Designing a minibinder for a corrinoid adenosyltransferase

A histidine, whose ring can both lie against other side chains and form hydrogen bonds, stands at one end of a largely helical site on a corrinoid adenosyltransferase from Alteromonadaceae. The rest of the site mixes nonpolar, polar and acidic residues, and a 69-residue minibinder faces it with its second and third helices. The structures and outcomes described here are all computed predictions, untested by experiment.

The target sequence is: MKIYTKTGDQGETQLYVNQPLKVRKDDAHIECYGSLDELNAQIGLLIARLQEDNLATNDDISTLTGIQNALFSVGFAVSASSSLSAHAVIGLESHIDVMQADLPPQTSFILPGGCVAAAQAHVCRTVCRRAERRMITLAKFTEVSEHAQQYVNRLSDWLYVFARYLNARASTPDVPVTR

The binder starts as: SIEATKRGVNEFNDALLDTLKKEYGAEEDELAAMQKDVDRAVNILQDPKKLIKVFMRIVKEYLEDFFNQ

Here is the predicted structure of the unmutated complex.
């Protein structure tokens, strides 16, 4: 009796390549929702760190809580029934513009970090970018709201600028990238 | 003249939102969202030129959204 098969490698390769479309779609749904859930939890941690450091403003808490609720709406949009407000993206963009106008011009790339809350905002930013990649992958299998995709894309920009804004508020300079 | 600029921005925005509501049928949630974003700019920015620049960008984005650019 043979213990080994001569075609095992080819068979294993075929199984990975020939996964049914339904299974790949289900995996993409799980990864997208899981990434959005992780991002939402990381924003919750950002709120807690802001409050622990006495750095939080009422506007920060209102804005971050609003982002957490918007991420639930993004999750519903992933399942093809979107309630995300048409002006949610504009809200992020206008807030970015206000923060950037209140910051000195950026003349170089910066290292992600600084005060604890800014470092956490940079973690949120990278998790947000992963959620966007998962959403783009899911969009290959099913219709995903354009507003939801735009929101997640813009949210990573918002988190970047917010991290800079927190460092400025904490008097902790951004550290430039060096060679 | 930052106080004069803030007053001018608020007066212009009030007139604009009223026009959007009465003449173009803008929804209350859109008007409220625009007001919130303008209020943030007015409350934070202390340089008149920066405030005007940001305000005009907010107006542009909401008008483009409303008129389906």
């Amino acid at each position: 009796m043979k213990i080994y098969t001569k075609t095992g490698d080819q068979g294993e390769t075929q199984l990975y390549v020939n996964q049914p479309l339904k299974v790949r779609k289900d995996d993409a749904h799980i990864e997208c929702y899981g990434s959005l859930d992780e991002l939402n939890a990381q924003i919750g941690l950002l709120i807690a760190r802001l409050q622990e450091d006495n750095l939080a403003t009422n506007d920060d808490i209102s804005t971050l809580t609003g982002i957490q609720n918007a991420l639930f709406s993004v999750g519903f949009a992933v399942s093809a029934s979107s309630s995300l407000s048409a002006h949610a993206v504009i809200g992020l963009e206008s807030h970015i513009d206000v923060m950037q106008a209140d910051l000195p011009p950026q003349t170089s790339f910066i290292l992600p970090g600084g005060c604890v809350a800014a470092a956490q905002a940079h973690v949120c930013r990278t998790v947000c970018r992963r959620a966007e990649r998962r959403m783009i992958t899911l969009a290959k299998f099913t219709e995903v709201s354009e507003h939801a995709q735009q929101y997640v894309n813009r949210l990573s920009d918002w988190l970047y600028v917010f991290a800079r804004y927190l460092n400025a508020r904490a008097s902790t300079p951004d550290v430039p990238v060096t060679r | 003249s930052i106080e004069a600029t803030k007053r001018g921005v608020n007066e212009f925005n009030d007139a604009l939102l009223d026009t959007l509501k009465k003449e173009y049928g803008a929804e209350e949630d859109e008007l409220a969202a625009m007001q919130k974003d303008v209020d943030r700019a007015v409350n934070i920015l202390q340089d008149p030129k920066k405030l005007i620049k940001v305000f005009m960008r907010i107006v542009k984005e909401y008008l483009e959204d409303f008129f389906n650019q």

Each mutant is made from, and compared with, the best design so far, which we call the working design.

Does D65F compromise predicted binding? It doesn't; it strengthens it greatly. On the binder's third helix, D65 rests against target I90 alone, whereas phenylalanine spreads across target A86, I90 and the histidine, H87. Binder R40 also gains a hydrogen bond to target H95. The likely benefit is that a nonpolar side chain replaces a charge on a largely nonpolar patch. This mutant becomes the working design.

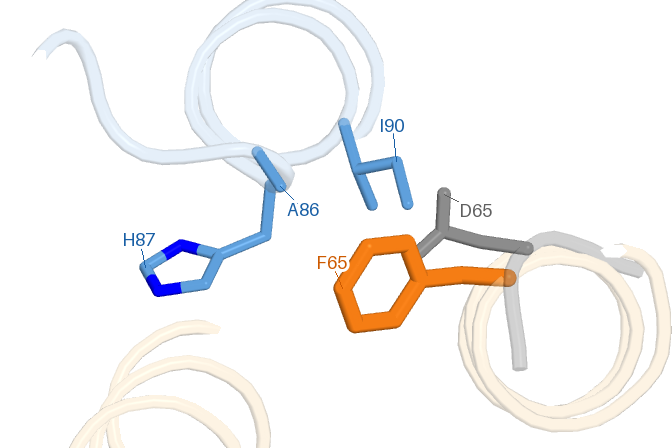
D65F beside target A86, H87 and I90, with the old side chain in gray, the new one in orange and target residues in blue. In every panel, a dashed line is a polar contact in that particular model; some don't hold up in repeat predictions, and the text doesn't count them.

Would E61R be a gain or a loss for binding? A gain, by prediction. E61, on the binder's third helix, holds a negative charge close to that of target E93. Arginine instead forms salt bridges with target E93 and D97 and lies against I90 and E93, so repulsion seems to give way to attraction. E61R joins D65F in the working design.

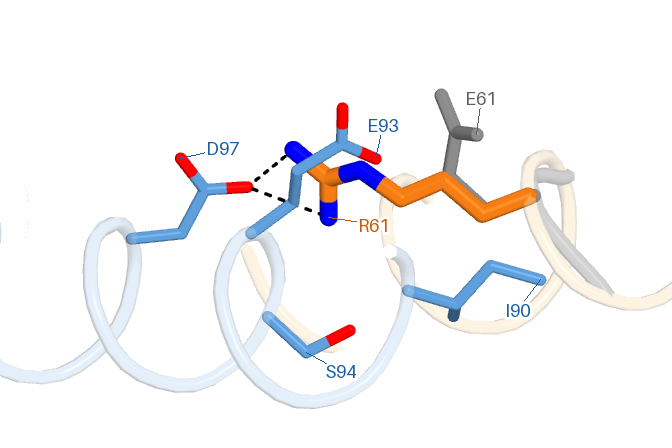
E61R with target I90, E93, S94 and D97.

Does the R40Y mutant represent an improvement in binding? No, it is a predicted regression. From the binder's second helix, R40 makes a salt bridge with target D59, hydrogen bonds to T63 and H95, and rests on H95. Tyrosine lies against target H95 and V98 but makes none of those polar links. A hydrogen bond gained between binder D37 and target S94 apparently cannot compensate, and R40 stays.

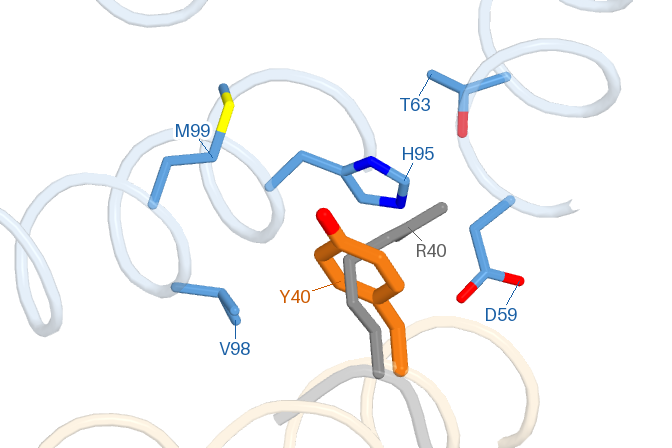
R40Y with target D59, T63, H95, V98 and M99.

Is there any binding penalty from K50D? Yes, a penalty is predicted. K50, on the binder's third helix, leans on target A101 and hydrogen bonds to its backbone. The shorter aspartate hardly reaches A101, and binder E30 loses its contact with target H87. Aspartate cannot donate lysine's hydrogen bond, which probably contributes to the loss. The working design keeps K50.

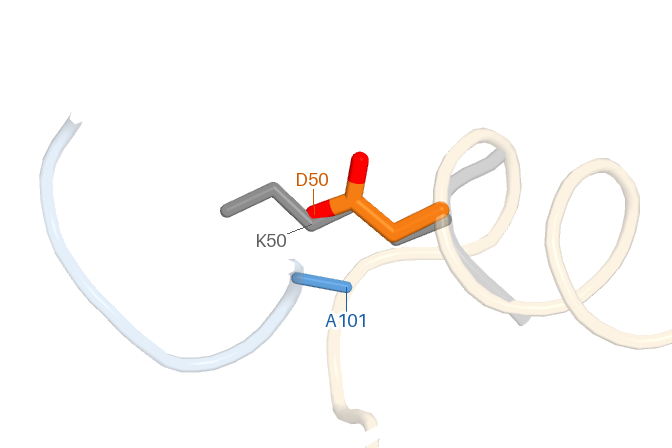
K50D beside target A101.

Compared with the working design, does A33S improve binding? No, predicted binding is on a par. A33, on the binder's second helix, sits against target H87, and serine hydrogen bonds to that residue instead. A new hydrogen bond replaces ones that both partners could make with water, which may explain the even trade. A33 is retained.

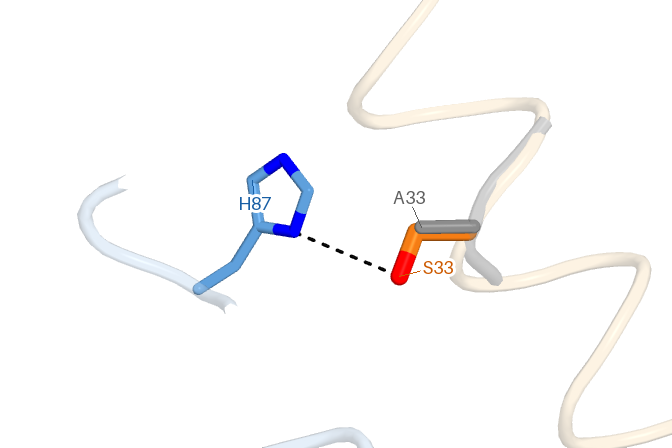
A33S beside target H87.

Would you expect I58T to help the binder engage the target? In the model, engagement seems unaffected. I58, on the binder's third helix, presses on target S94, while the smaller threonine hydrogen bonds to it. Nearby, binder R57 no longer rests against target D97. The polar gain may simply offset the lost packing, and the mutation is set aside.

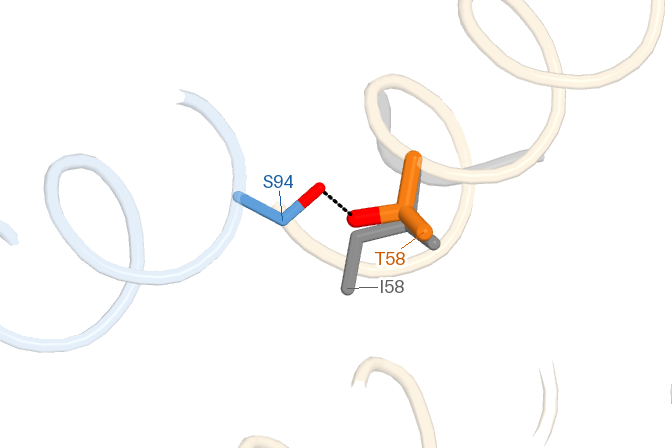
I58T beside target S94.

Does R40N compromise binding? Yes, predicted binding suffers badly. Asparagine only grazes target H95 and V98, giving up arginine's salt bridge to D59 and its hydrogen bonds to T63 and H95. Tyrosine also loses those links but still packs against the target, which may be why it costs less. Both mutants suggest that this binder position needs reach together with charge and hydrogen bond donors, and R40 remains.

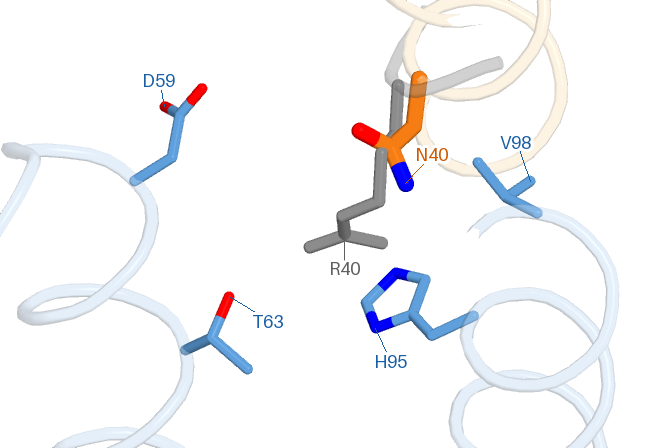
R40N with target D59, T63, H95 and V98.

Would E30N be a gain or a loss? Neither, as far as computed binding goes. E30, on the binder's second helix, lies against target H87, and the shorter asparagine scarcely meets it. This contact appears to be worth little on its own. The working design is unchanged.

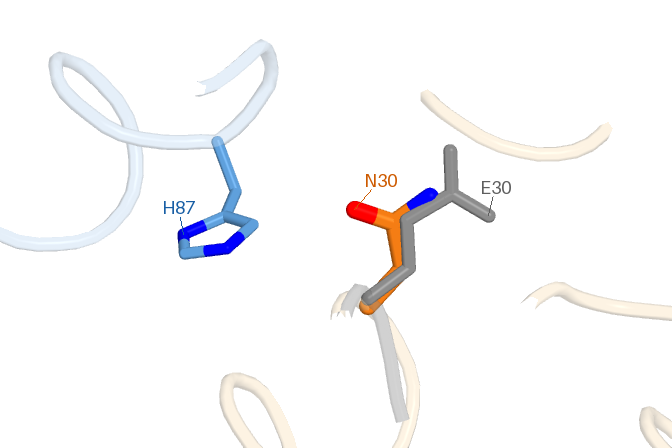
E30N beside target H87.

Is the R61K mutant an improvement? No, modelled binding is neither better nor worse. Like arginine, lysine lies along target I90 and E93 and forms a salt bridge with D97, but it lacks the bridge to E93. The earlier gain at binder position 61 therefore probably comes from exchanging a negative side chain for a long positive one, without needing that particular bridge. R61 stays.

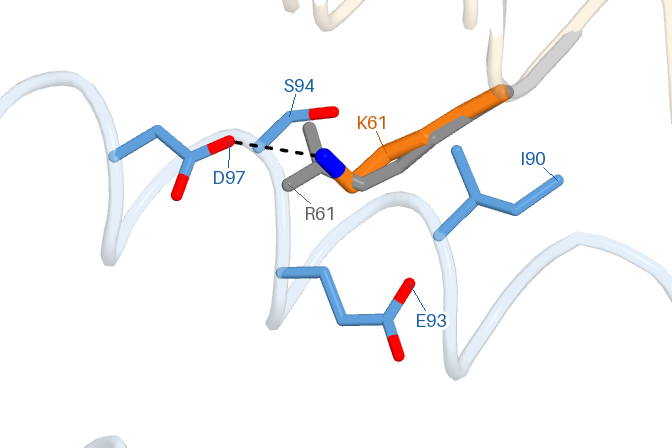
R61K with target I90, E93, S94 and D97.

Any binding penalty from D37N? None is predicted, and no bonus either. On the binder's second helix, asparagine keeps aspartate's contact with target S94 and adds a hydrogen bond to the backbone of target H95. Binder K36 gains a hydrogen bond to target S62, and binder R40 meets target V98 as binder L45 leaves it. The contacts do not explain why these additions bring nothing, and D37 is kept.

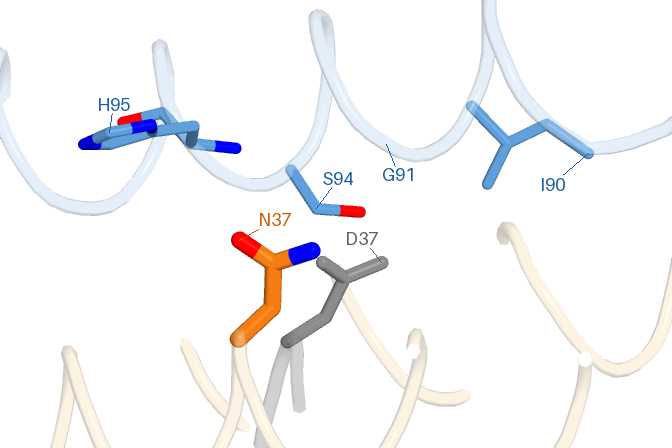
D37N with target I90, G91, S94 and H95.

Set against the working design, does I44V bind better? No, the two are predicted to be about level. I44, on the binder's second helix, touches target V98 and D102, and valine, one carbon smaller, still touches both. Target V98 again gains binder R40 and loses binder L45. Either branched nonpolar side chain seems adequate here, and I44 remains.

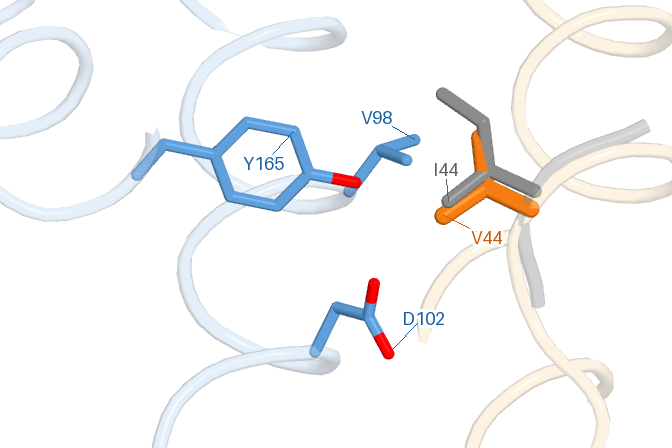
I44V with target V98, D102 and Y165.

Should D37S help the binder engage the target? No, predicted engagement is much the same. Where aspartate rests on target S94, serine only brushes G91 and S94. Binder L45 also comes away from target V98, and binder R61 from target I90. Taken with D37N, this suggests that little depends on the aspartate, though the working design keeps it.

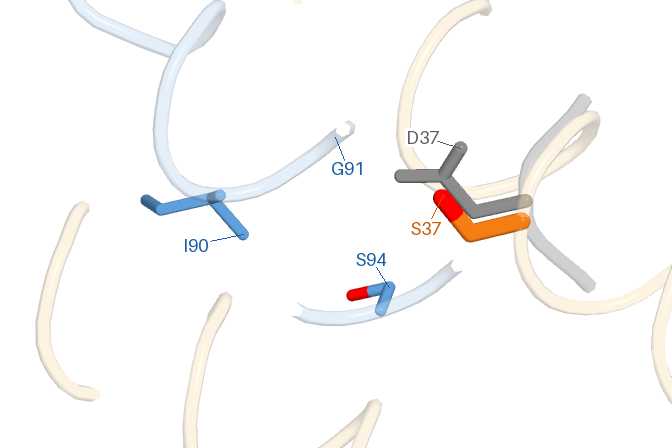
D37S with target I90, G91 and S94.

Does F65L compromise binding? No, predicted binding is intact. Leucine covers target A86, H87 and I90 as phenylalanine does, although binder E30 loses touch with H87. The large gain over aspartate at binder position 65 thus seems to come from nonpolar bulk, with no need for an aromatic ring. F65 is carried forward.

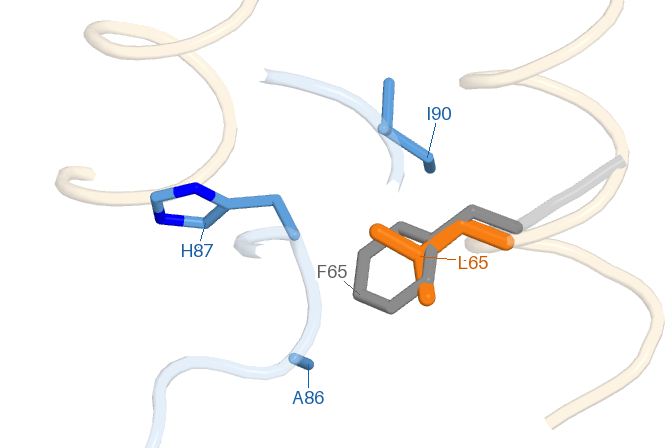
F65L with target A86, H87 and I90.

Would E30M be a gain or a loss for binding? Neither one, the model says. Methionine takes over glutamate's contact with target H87, and binder Y62 now reaches H87 too. Glutamate, asparagine and methionine all fare alike, so binder position 30 looks tolerant. The mutation is not adopted.

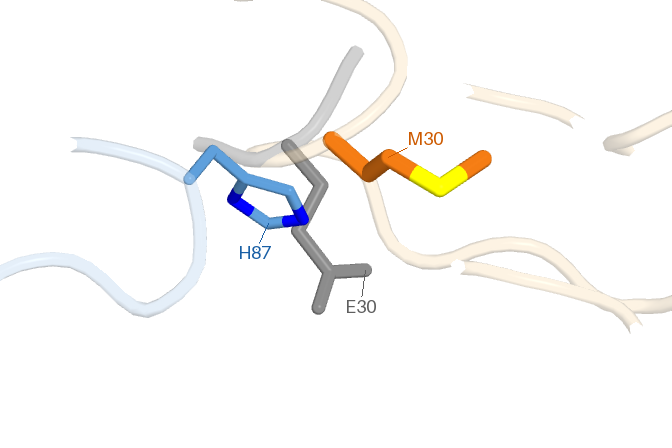
E30M beside target H87.

Does the D29E mutant improve on the working design? No, it is expected to bind about equally. D29, on the binder's second helix, hydrogen bonds to target H87, while the longer glutamate keeps the charge and simply rests against that residue. The hydrogen bond seems replaceable, and with nothing gained, D29 stays.

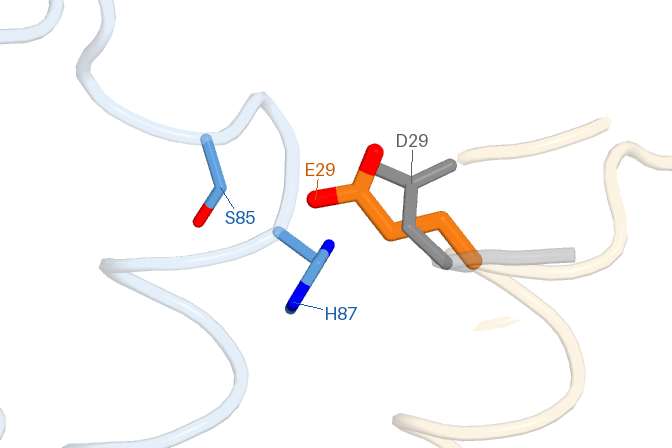
D29E with target S85 and H87.

The best design overall carries D65F and E61R. It is predicted to bind far better than the starting design, and its interface is modelled with confidence.

Its sequence is: SIEATKRGVNEFNDALLDTLKKEYGAEEDELAAMQKDVDRAVNILQDPKKLIKVFMRIVKRYLEFFFNQ

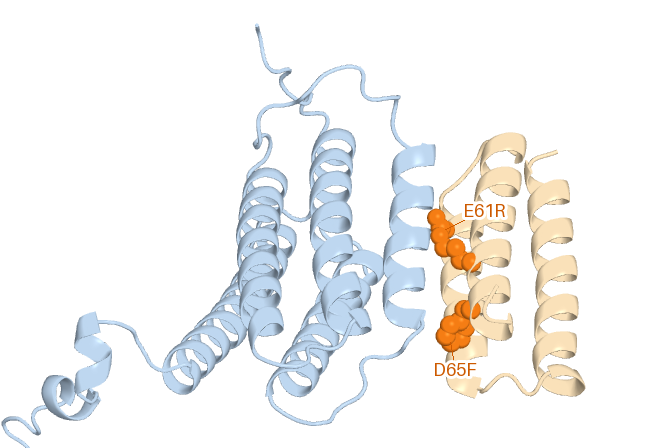
The whole final complex, with the target in pale blue, the binder in pale orange and the side chains changed by D65F and E61R as orange spheres.

What, then, does this target want from a binder? The predictions favor a bulky nonpolar side chain, phenylalanine or leucine, at binder position 65 to cover target A86, H87 and I90. They favor arginine or lysine at binder position 61, facing the target's acidic E93 and D97. They also favor keeping binder R40, which reaches target D59, T63 and H95, and binder K50, which reaches the backbone of target A101.

The substitutions tried at binder positions 29, 30, 33, 37, 44 and 58 make little predicted difference, even when they add a hydrogen bond. What the predictions advise against is an acidic residue at binder position 50, 61 or 65, and a replacement for R40 that gives up its salt bridge and hydrogen bonds.